# Designing an antibody Fv against a UPF0033 domain-containing protein from Streptobacillus

Target sequence: MIEECFGEICPIPFLKFEKIFKEINTGENFTIIVDHSCAKVKIENFCKNKNIRFKIFEPINGIWEITVWK

Starting Fv, with heavy (HC) and light (LC) chains each numbered sequentially: VH: EVQLVESGGDLVKPGGSLKLSCAASGFTFSNYQMSWVRQTPDKRLEWVATISEDGSIIYYPDTVKGRFTISRDNAKNTLYLQMSSLKSEDTAMYYCTRTARGKERKLPFYDYWGQGTSVTVSS VL: NIMMTQSPSSLAVSAGEKVTMNCKSSQSLFYETLKKNVLAWYQQKPGQSPKLLIYWASNRDSGVPDRFTGSGSGTDFTLTISSVQTEDLAVYYCHQQMGSPPWTFGGGTKLEIK

Structure prediction before any mutation:
Amino acid sequence: MIEECFGEICPIPFLKFEKIFKEINTGENFTIIVDHSCAKVKIENFCKNKNIRFKIFEPINGIWEITVWK
Amino acid sequence: EVQLVESGGDLVKPGGSLKLSCAASGFTFSNYQMSWVRQTPDKRLEWVATISEDGSIIYYPDTVKGRFTISRDNAKNTLYLQMSSLKSEDTAMYYCTRTARGKERKLPFYDYWGQGTSVTVSS
Amino acid sequence: NIMMTQSPSSLAVSAGEKVTMNCKSSQSLFYETLKKNVLAWYQQKPGQSPKLLIYWASNRDSGVPDRFTGSGSGTDFTLTISSVQTEDLAVYYCHQQMGSPPWTFGGGTKLEIK
Repeated sequence: MIEECFGEICPIPFLKFEKIFKEINTGENFTIIVDHSCAKVKIENFCKNKNIRFKIFEPINGIWEITVWK
Repeated sequence: EVQLVESGGDLVKPGGSLKLSCAASGFTFSNYQMSWVRQTPDKRLEWVATISEDGSIIYYPDTVKGRFTISRDNAKNTLYLQMSSLKSEDTAMYYCTRTARGKERKLPFYDYWGQGTSVTVSS
Repeated sequence: NIMMTQSPSSLAVSAGEKVTMNCKSSQSLFYETLKKNVLAWYQQKPGQSPKLLIYWASNRDSGVPDRFTGSGSGTDFTLTISSVQTEDLAVYYCHQQMGSPPWTFGGGTKLEIK
């Protein structure tokens, strides 16, 4: 599952991330794509603080694909 | 009505320092990634530095890393480039550029450029 | 580093003629997730700053006449002007913005009108 947040700024992408993370089942994953550094940092910090497995890939300058496993 | 106005370009000797400024207006400056791009006398374009919206992510090419510092003051809507240890190869027109936002689907490309400020490094 | 090579370096044509110029990258610019090529064309008229012309390899920026067409994918890209006008006198640059710096420009193609 991929959620695209182009042009969206804090807090909107983080709120979408939280909603999806709550809705998926254990053992599932999703990818959220953000283009605002505030959103990237907030999602990254949330995952680190909760010990949630994630990876971040910047395939294009200023666009981050954040994959999260539940 | 987006405007980017560079200033601070000058004639300097090798080893010297300059600070360039770019005054932004007509848009919410703090929502945009900003870059400096220079054009050398042979008309080649070279990317010089990029800074994220809040200043937390910064990139430089090896040609300027350690000598140039990009910064921004979002309260003043101003982008800066501090240049030190200047070389003749740094002689160029320096442009301030804005990276397009994703809603316009032009990301990550430069949708606005200033008029440039000229830097000449000569003994 | 991704090297961008433009050809020809210059050309001159009569108004109304078709012009084609090329840009090659040393690595693919295709981004599979969005199925888009991370390539732009900039136009720089004499005495002016560069101006965004084409983004995502084929999308015209607002206000760009439809005589300008960007095409290509992967490593090979083309800018075509179907019927050149006198105001099209400029240098045209291609530029890539893949995920790893440096973000590089081609050397430019200078278009002159006879």

None of these antibodies has been made or assayed, and all structures and binding effects are predictions.

## CDR contacts with target F6, S37 and P59

The first candidate, HC R105->S / LC L34->I, leaves computed binding about level. HC R105 in CDR-H3 only grazes target E4 and F6, and the shorter serine holds no lasting contact. In CDR-L1, isoleucine rests against target F6 as leucine does, while HC L107 loses its packing on target I63. The starting design remains the template, the best design so far on which each candidate is built.

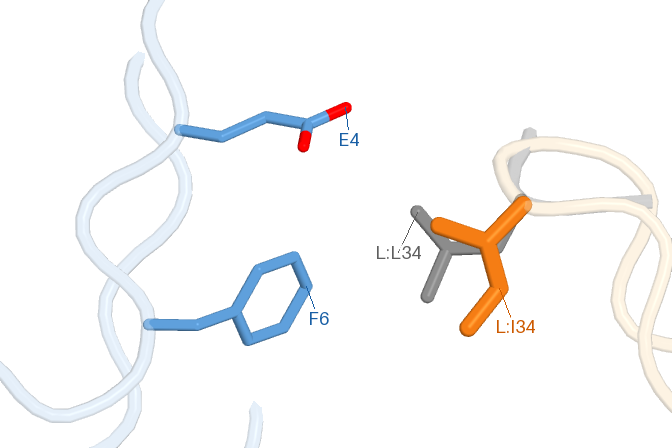
LC L34->I beside target E4 and F6, with the old side chain in gray, the new one in orange and target residues in blue. In every panel, a dashed line is a polar contact in that particular model; the text counts only contacts that most of the models share.

With LC G99->N in CDR-L3, the Fv is about as likely to bind, by the model. This position hydrogen-bonds to target P59 backbone to backbone, a link that needs no side chain and survives the change. Added contacts from HC Q33 and LC Q97 to target N61 bring no clear benefit.

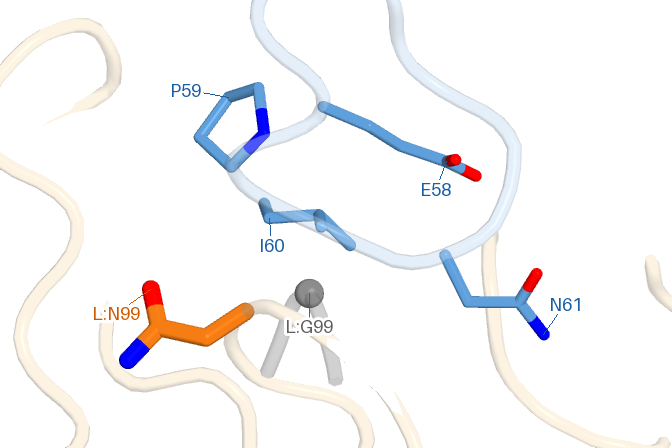
LC G99->N near target E58, P59, I60 and N61.

Computed binding falls sharply for HC E53->K / HC I57->L / LC L34->I, and the model cannot place the Fv reliably. In the template's CDR-H2, HC E53 lies against target H36 and hydrogen-bonds to target S37, while HC I57 packs against target W64. Lysine reverses the charge and cannot accept a hydrogen bond, which makes it a plausible cause, though the changes are not separated here.

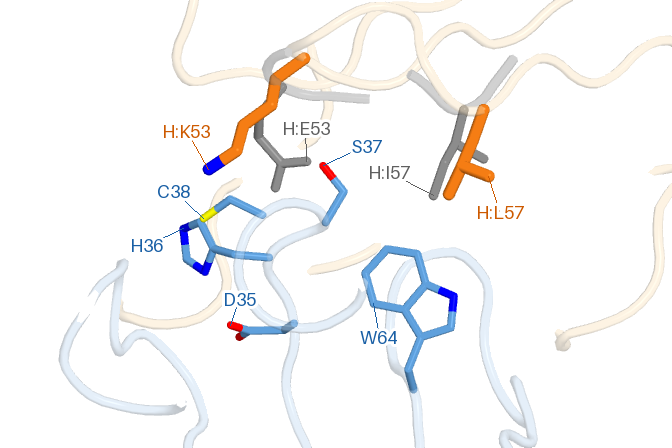
HC E53->K / HC I57->L near target H36, S37 and W64.

HC I57->M / HC R105->P / HC L107->W makes little difference to computed binding. Methionine keeps the contact with target W64, and proline makes no stable contact. Tryptophan retains target I63 but trades target D35 for F6. HC S52 and S56 gain hydrogen bonds to target S37 as HC E53 loses its own, and HC P108 leaves target N61, so gains and losses may cancel.

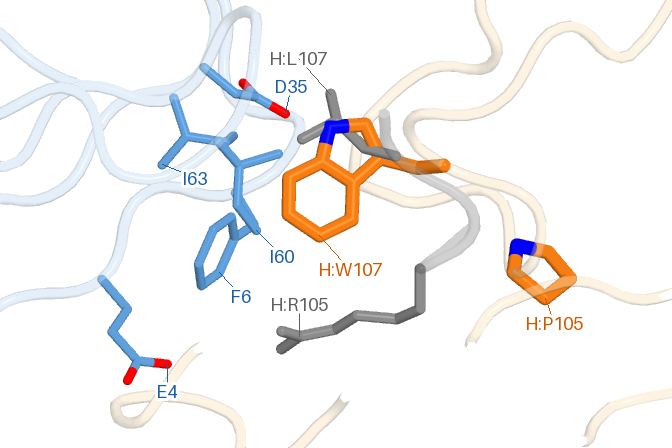
HC L107->W / HC R105->P near target F6, D35 and I63.

The candidate HC S56->L / HC Y59->Q / LC Y31->H is far less likely to bind, by the model, and has no dependable placement. HC S56 is marginal in the template, but both tyrosines are engaged. HC Y59 hydrogen-bonds to target E58, and LC Y31 covers target P59 and I60 while hydrogen-bonding to target E65. The shorter replacements may not reach these acidic partners.

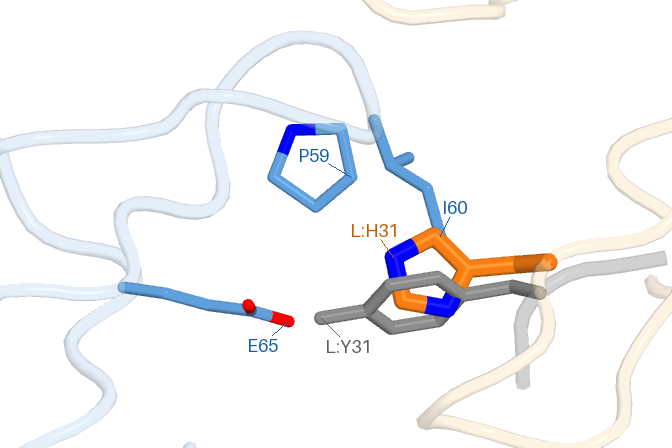
LC Y31->H near target P59, I60 and E65.

HC S56->N alone hardly moves computed binding. The serine just brushes target S37 and V41, and asparagine forms no persistent contact, suggesting that this edge of CDR-H2 contributes little.

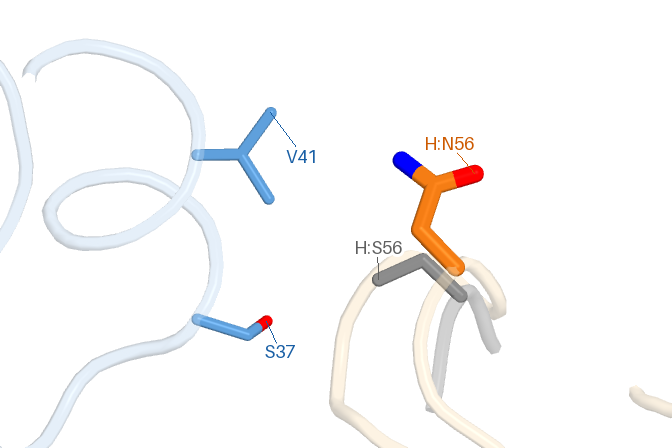
HC S56->N near target S37 and V41.

## The light chain and the target P59–N61 loop

Computed binding holds steady with HC R105->G / LC M98->L. Glycine gives up the arginine's faint contacts, and leucine in CDR-L3 skims target P59 and I60 much as methionine does. HC Q33 and LC Q97 again pick up contacts with target N61, without evident gain.

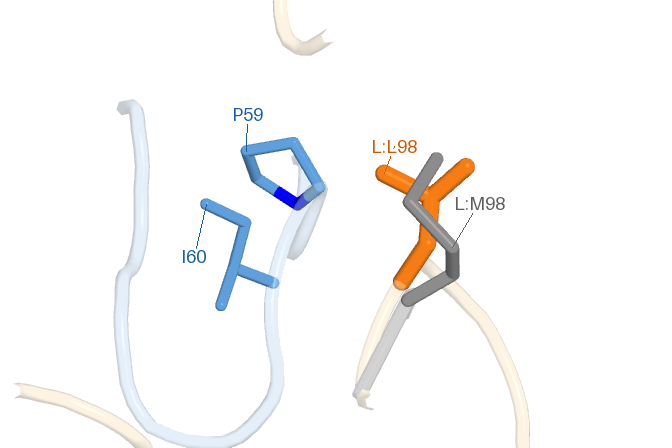
LC M98->L beside target P59 and I60.

For HC P108->R / LC Y31->W / LC M98->W, computed binding is also essentially unchanged. LC W31 preserves the tyrosine's contacts, including the hydrogen bond to target E65, and spreads onto target F6, I33 and I63. LC W98 settles against target P59 and I60. Arginine, however, abandons the proline's packing on target I60 and N61, which may offset the broader aromatic surface.

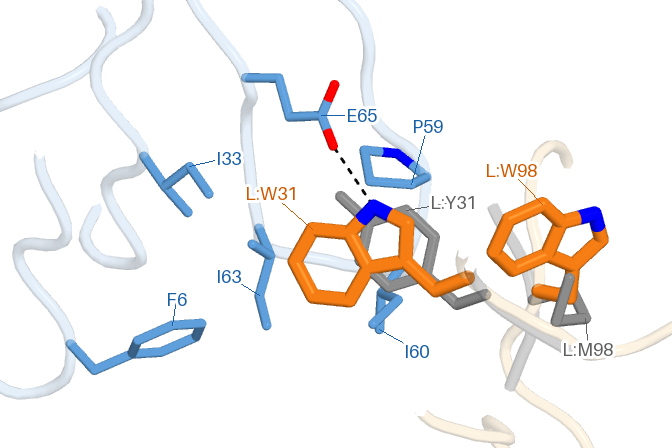
LC Y31->W / LC M98->W near target F6, I33, P59, I60, I63 and E65.

LC L34->V is neither more nor less likely to bind, by the model. Valine meets target F6 just as leucine and isoleucine do, so this ring appears content with aliphatic partners of differing shape.

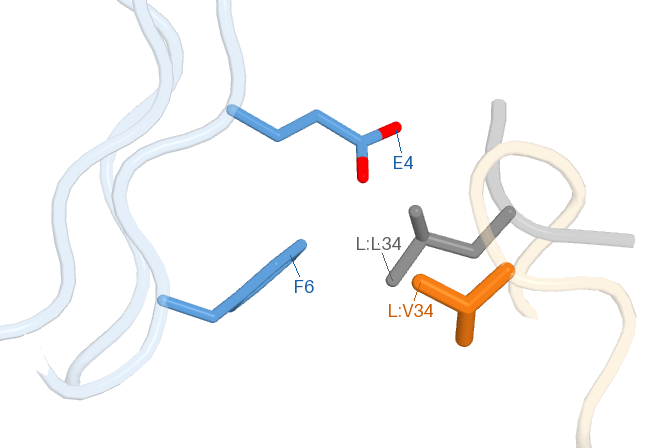
LC L34->V beside target E4 and F6.

With HC N31->Q / LC W103->Y, computed binding goes up. In CDR-H1, glutamine stays as peripheral to target I9 and H36 as asparagine. In CDR-L3, tyrosine keeps the tryptophan's packing on target N61 and adds a hydrogen bond to it. A hydroxyl suits that amide and is the likelier explanation, although neither change is tried alone. Both pass into the template.

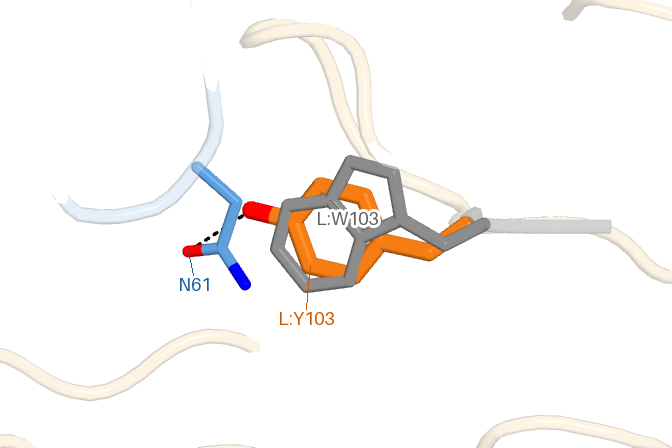
LC W103->Y beside target N61.

## Target S37, E65 and the surrounding surface

HC S52->N lowers computed binding. The serine in CDR-H2 lies at the fringe of target S37, whereas asparagine packs against it and forms a hydrogen bond. Yet HC E53 loses its bond to the backbone of target S37, HC D54 loses its bond to the same residue, and HC Y59 no longer packs against target E58. The larger side chain seems to displace neighbours that serve better.

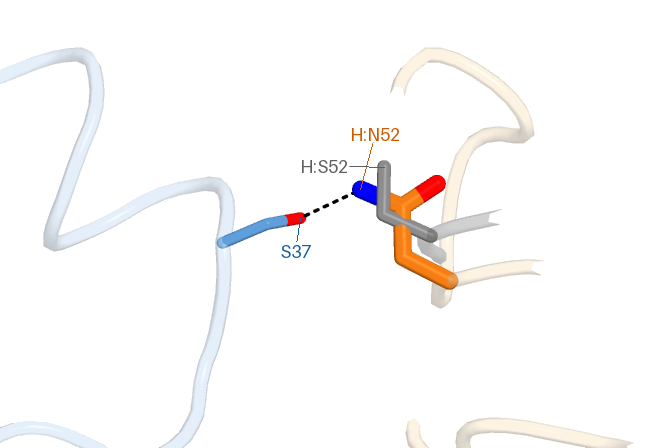
HC S52->N beside target S37.

The Fv carrying HC P108->L / LC M98->D is less likely to bind, by the model, despite added CDR-H2 contacts with target S37. Leucine turns to target I63, leaving the proline's partners, target I60 and N61. Aspartate remains as loosely engaged as methionine but puts a charge near nonpolar target P59 and I60. Either change could be responsible.

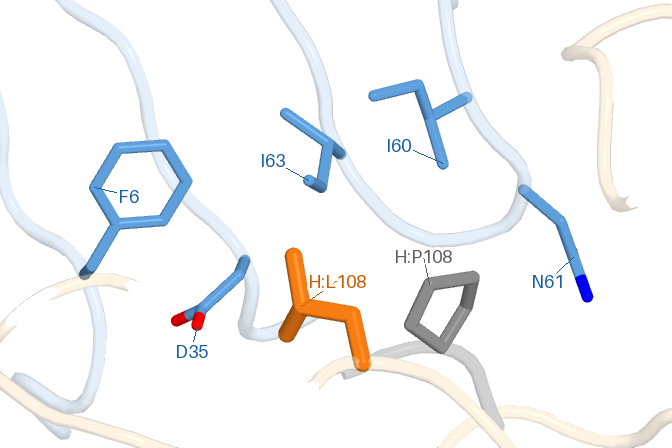
HC P108->L near target I60, N61 and I63.

Computed binding rises for HC E104->R / LC T33->R / LC Q97->G. In CDR-L1, arginine replaces the threonine's hydrogen bond to target E65 with a salt bridge and packs against target I33. In CDR-H3, the previously unengaged position 104 gains a backbone hydrogen bond to target G7. LC G97 loses the glutamine's side-chain bond to target N61 but keeps the backbone one, and HC Q33 now bonds to that residue. The charge pairing may help outweigh packing lost at HC L107 and P108, but the credit cannot be divided. This candidate becomes the template.

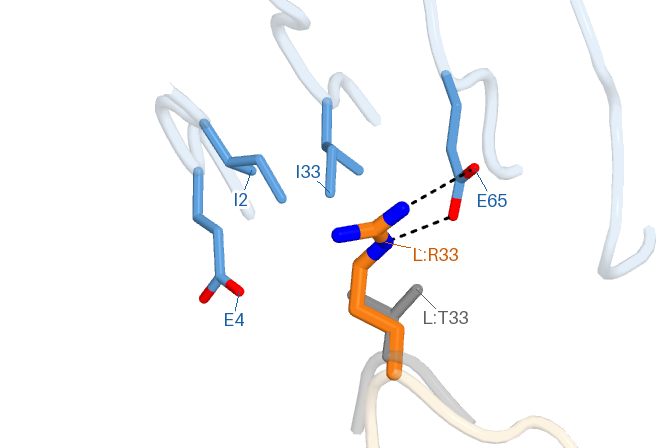
LC T33->R near target I2, E4, I33 and E65.

LC N59->T has no appreciable effect on computed binding, as expected for a CDR-L2 position where neither residue engages the target.

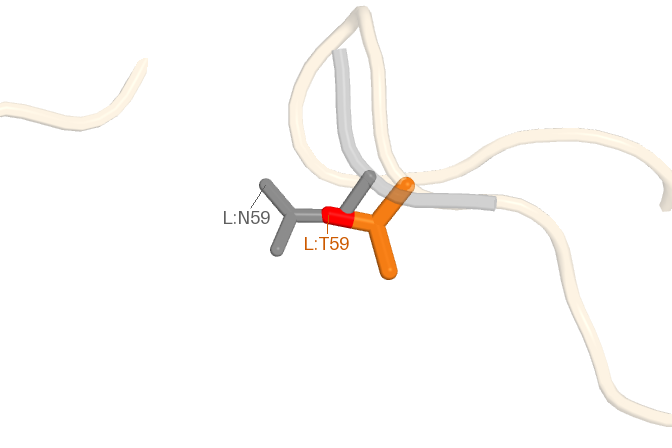
LC N59->T, with no target residue close enough to be drawn.

## The heavy-chain loops around target D35–K40

Computed binding goes down with HC I57->L. Isoleucine in this template packs against target S37, K40 and W64, and leucine keeps these and adds target V41. However, HC D54 loses a backbone hydrogen bond to target S37, and HC Y59 loses its packing on target E58. Since unbranched methionine was tolerated in an earlier combination, leucine's particular branching may be what unsettles CDR-H2.

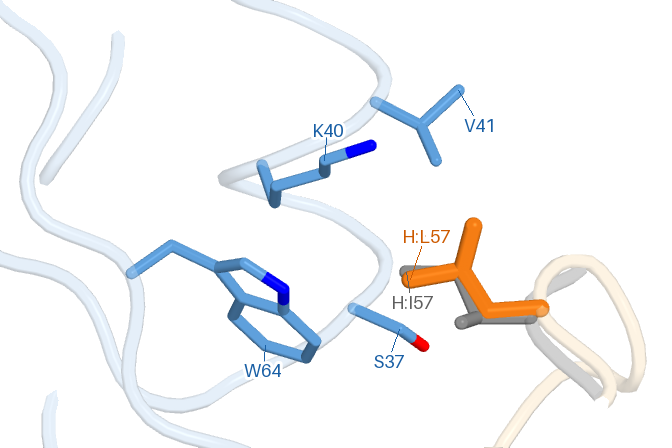
HC I57->L near target S37, K40, V41 and W64.

HC E53->K / HC P108->V / LC Y31->S is much less likely to bind, by the model, which finds no trustworthy arrangement for the complex. The changes remove the glutamate bonded to target S37, the proline against target I60, and the tyrosine spanning target P59, I60 and E65. Both candidates with HC K53 fare this way, although each carries other suspect changes.

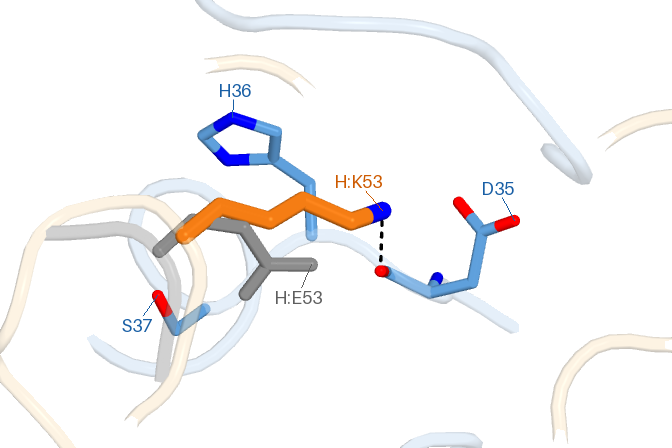
HC E53->K near target D35, H36 and S37.

A large drop in computed binding follows HC Y59->F / HC R101->Y / LC G99->R. Phenylalanine lacks the hydroxyl that bonds to target E58, and tyrosine in CDR-H3 loses the arginine's hydrogen bond to target H36. LC R99 keeps the backbone link to target P59 and adds packing on target F57 and P59, but HC S52 and LC M98 lose their bonds to target S37 and N61. The lost polar contacts probably matter more than the added surface.

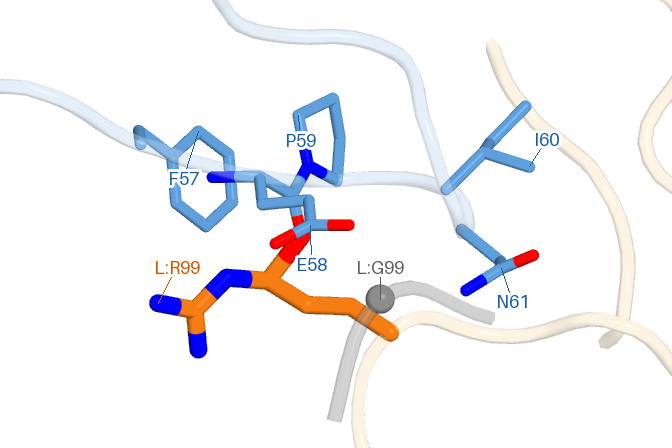
LC G99->R near target F57, E58 and P59.

With HC R105->G, computed binding goes up, and the change is kept. Arginine in this template packs against target F6, whereas glycine only skirts target F6, G7 and D35, and HC D54 loses a backbone bond to target S37. These contacts do not explain the gain. The same change made no clear difference earlier, alongside LC M98->L, so its benefit may depend on context, perhaps by adding flexibility or easing repulsion beside the newly introduced HC R104.

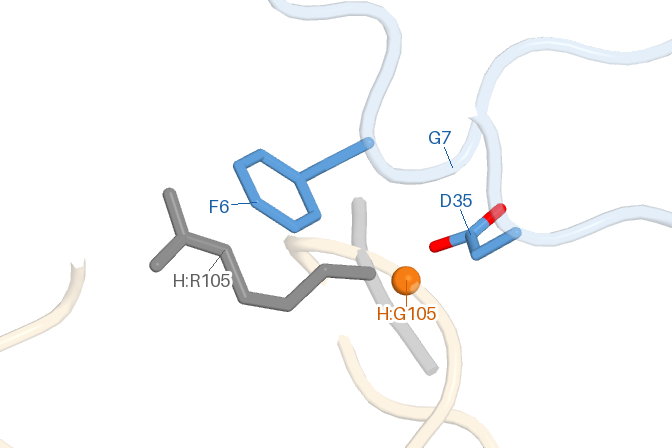
HC R105->G near target F6, G7 and D35.

## What the target wants from a binder

The best design carries HC N31->Q / HC E104->R / HC R105->G / LC T33->R / LC Q97->G / LC W103->Y. By the model, it is far more likely to bind than the starting Fv, and its interface is predicted with confidence.

Its sequence is: VH: EVQLVESGGDLVKPGGSLKLSCAASGFTFSQYQMSWVRQTPDKRLEWVATISEDGSIIYYPDTVKGRFTISRDNAKNTLYLQMSSLKSEDTAMYYCTRTARGKRGKLPFYDYWGQGTSVTVSS VL: NIMMTQSPSSLAVSAGEKVTMNCKSSQSLFYERLKKNVLAWYQQKPGQSPKLLIYWASNRDSGVPDRFTGSGSGTDFTLTISSVQTEDLAVYYCHQGMGSPPYTFGGGTKLEIK

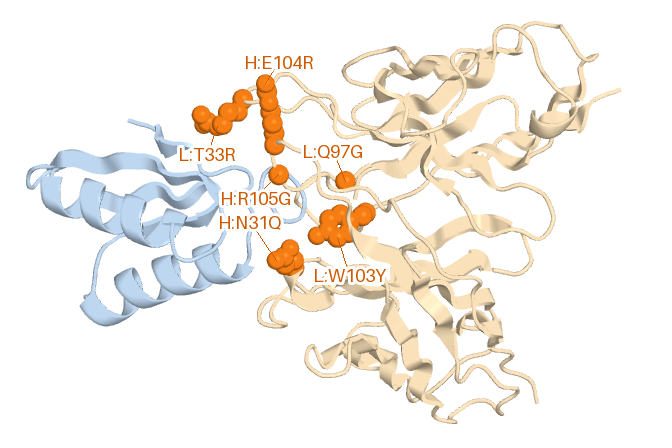
The final complex, with the target in pale blue, the binder in pale orange and side chains that differ from the start as orange spheres.

The predictions favor a light chain that holds the target P59–N61 loop through backbone hydrogen bonds from LC 97–99, with LC Y103 and HC Q33 offering polar groups to target N61. Target I60 takes nonpolar cover from LC Y31, V38 and W56 and from HC P108. Target E65 is best served by a large aromatic hydrogen-bond donor at LC 31 and arginine at LC 33, while a small or medium aliphatic residue at LC 34 suffices for target F6.

On the heavy chain, the model prefers a compact serine at 52 and acidic residues at 53 and 54 around target S37, isoleucine at 57 against target K40 and W64, and tyrosine at 59 for target E58. In CDR-H3, the favored design has glycine at 105 between R104 and K106, the latter contacting target D35 and G62.

The changes to avoid are HC S52->N and HC I57->L, each of which lowers computed binding on its own. Lysine at HC 53, loss of the HC Y59 hydroxyl, smaller residues at LC 31 and aspartate at LC 98 are also disfavored, though only as parts of combinations. Added contacts tend not to raise computed binding when they come at the expense of existing hydrogen bonds.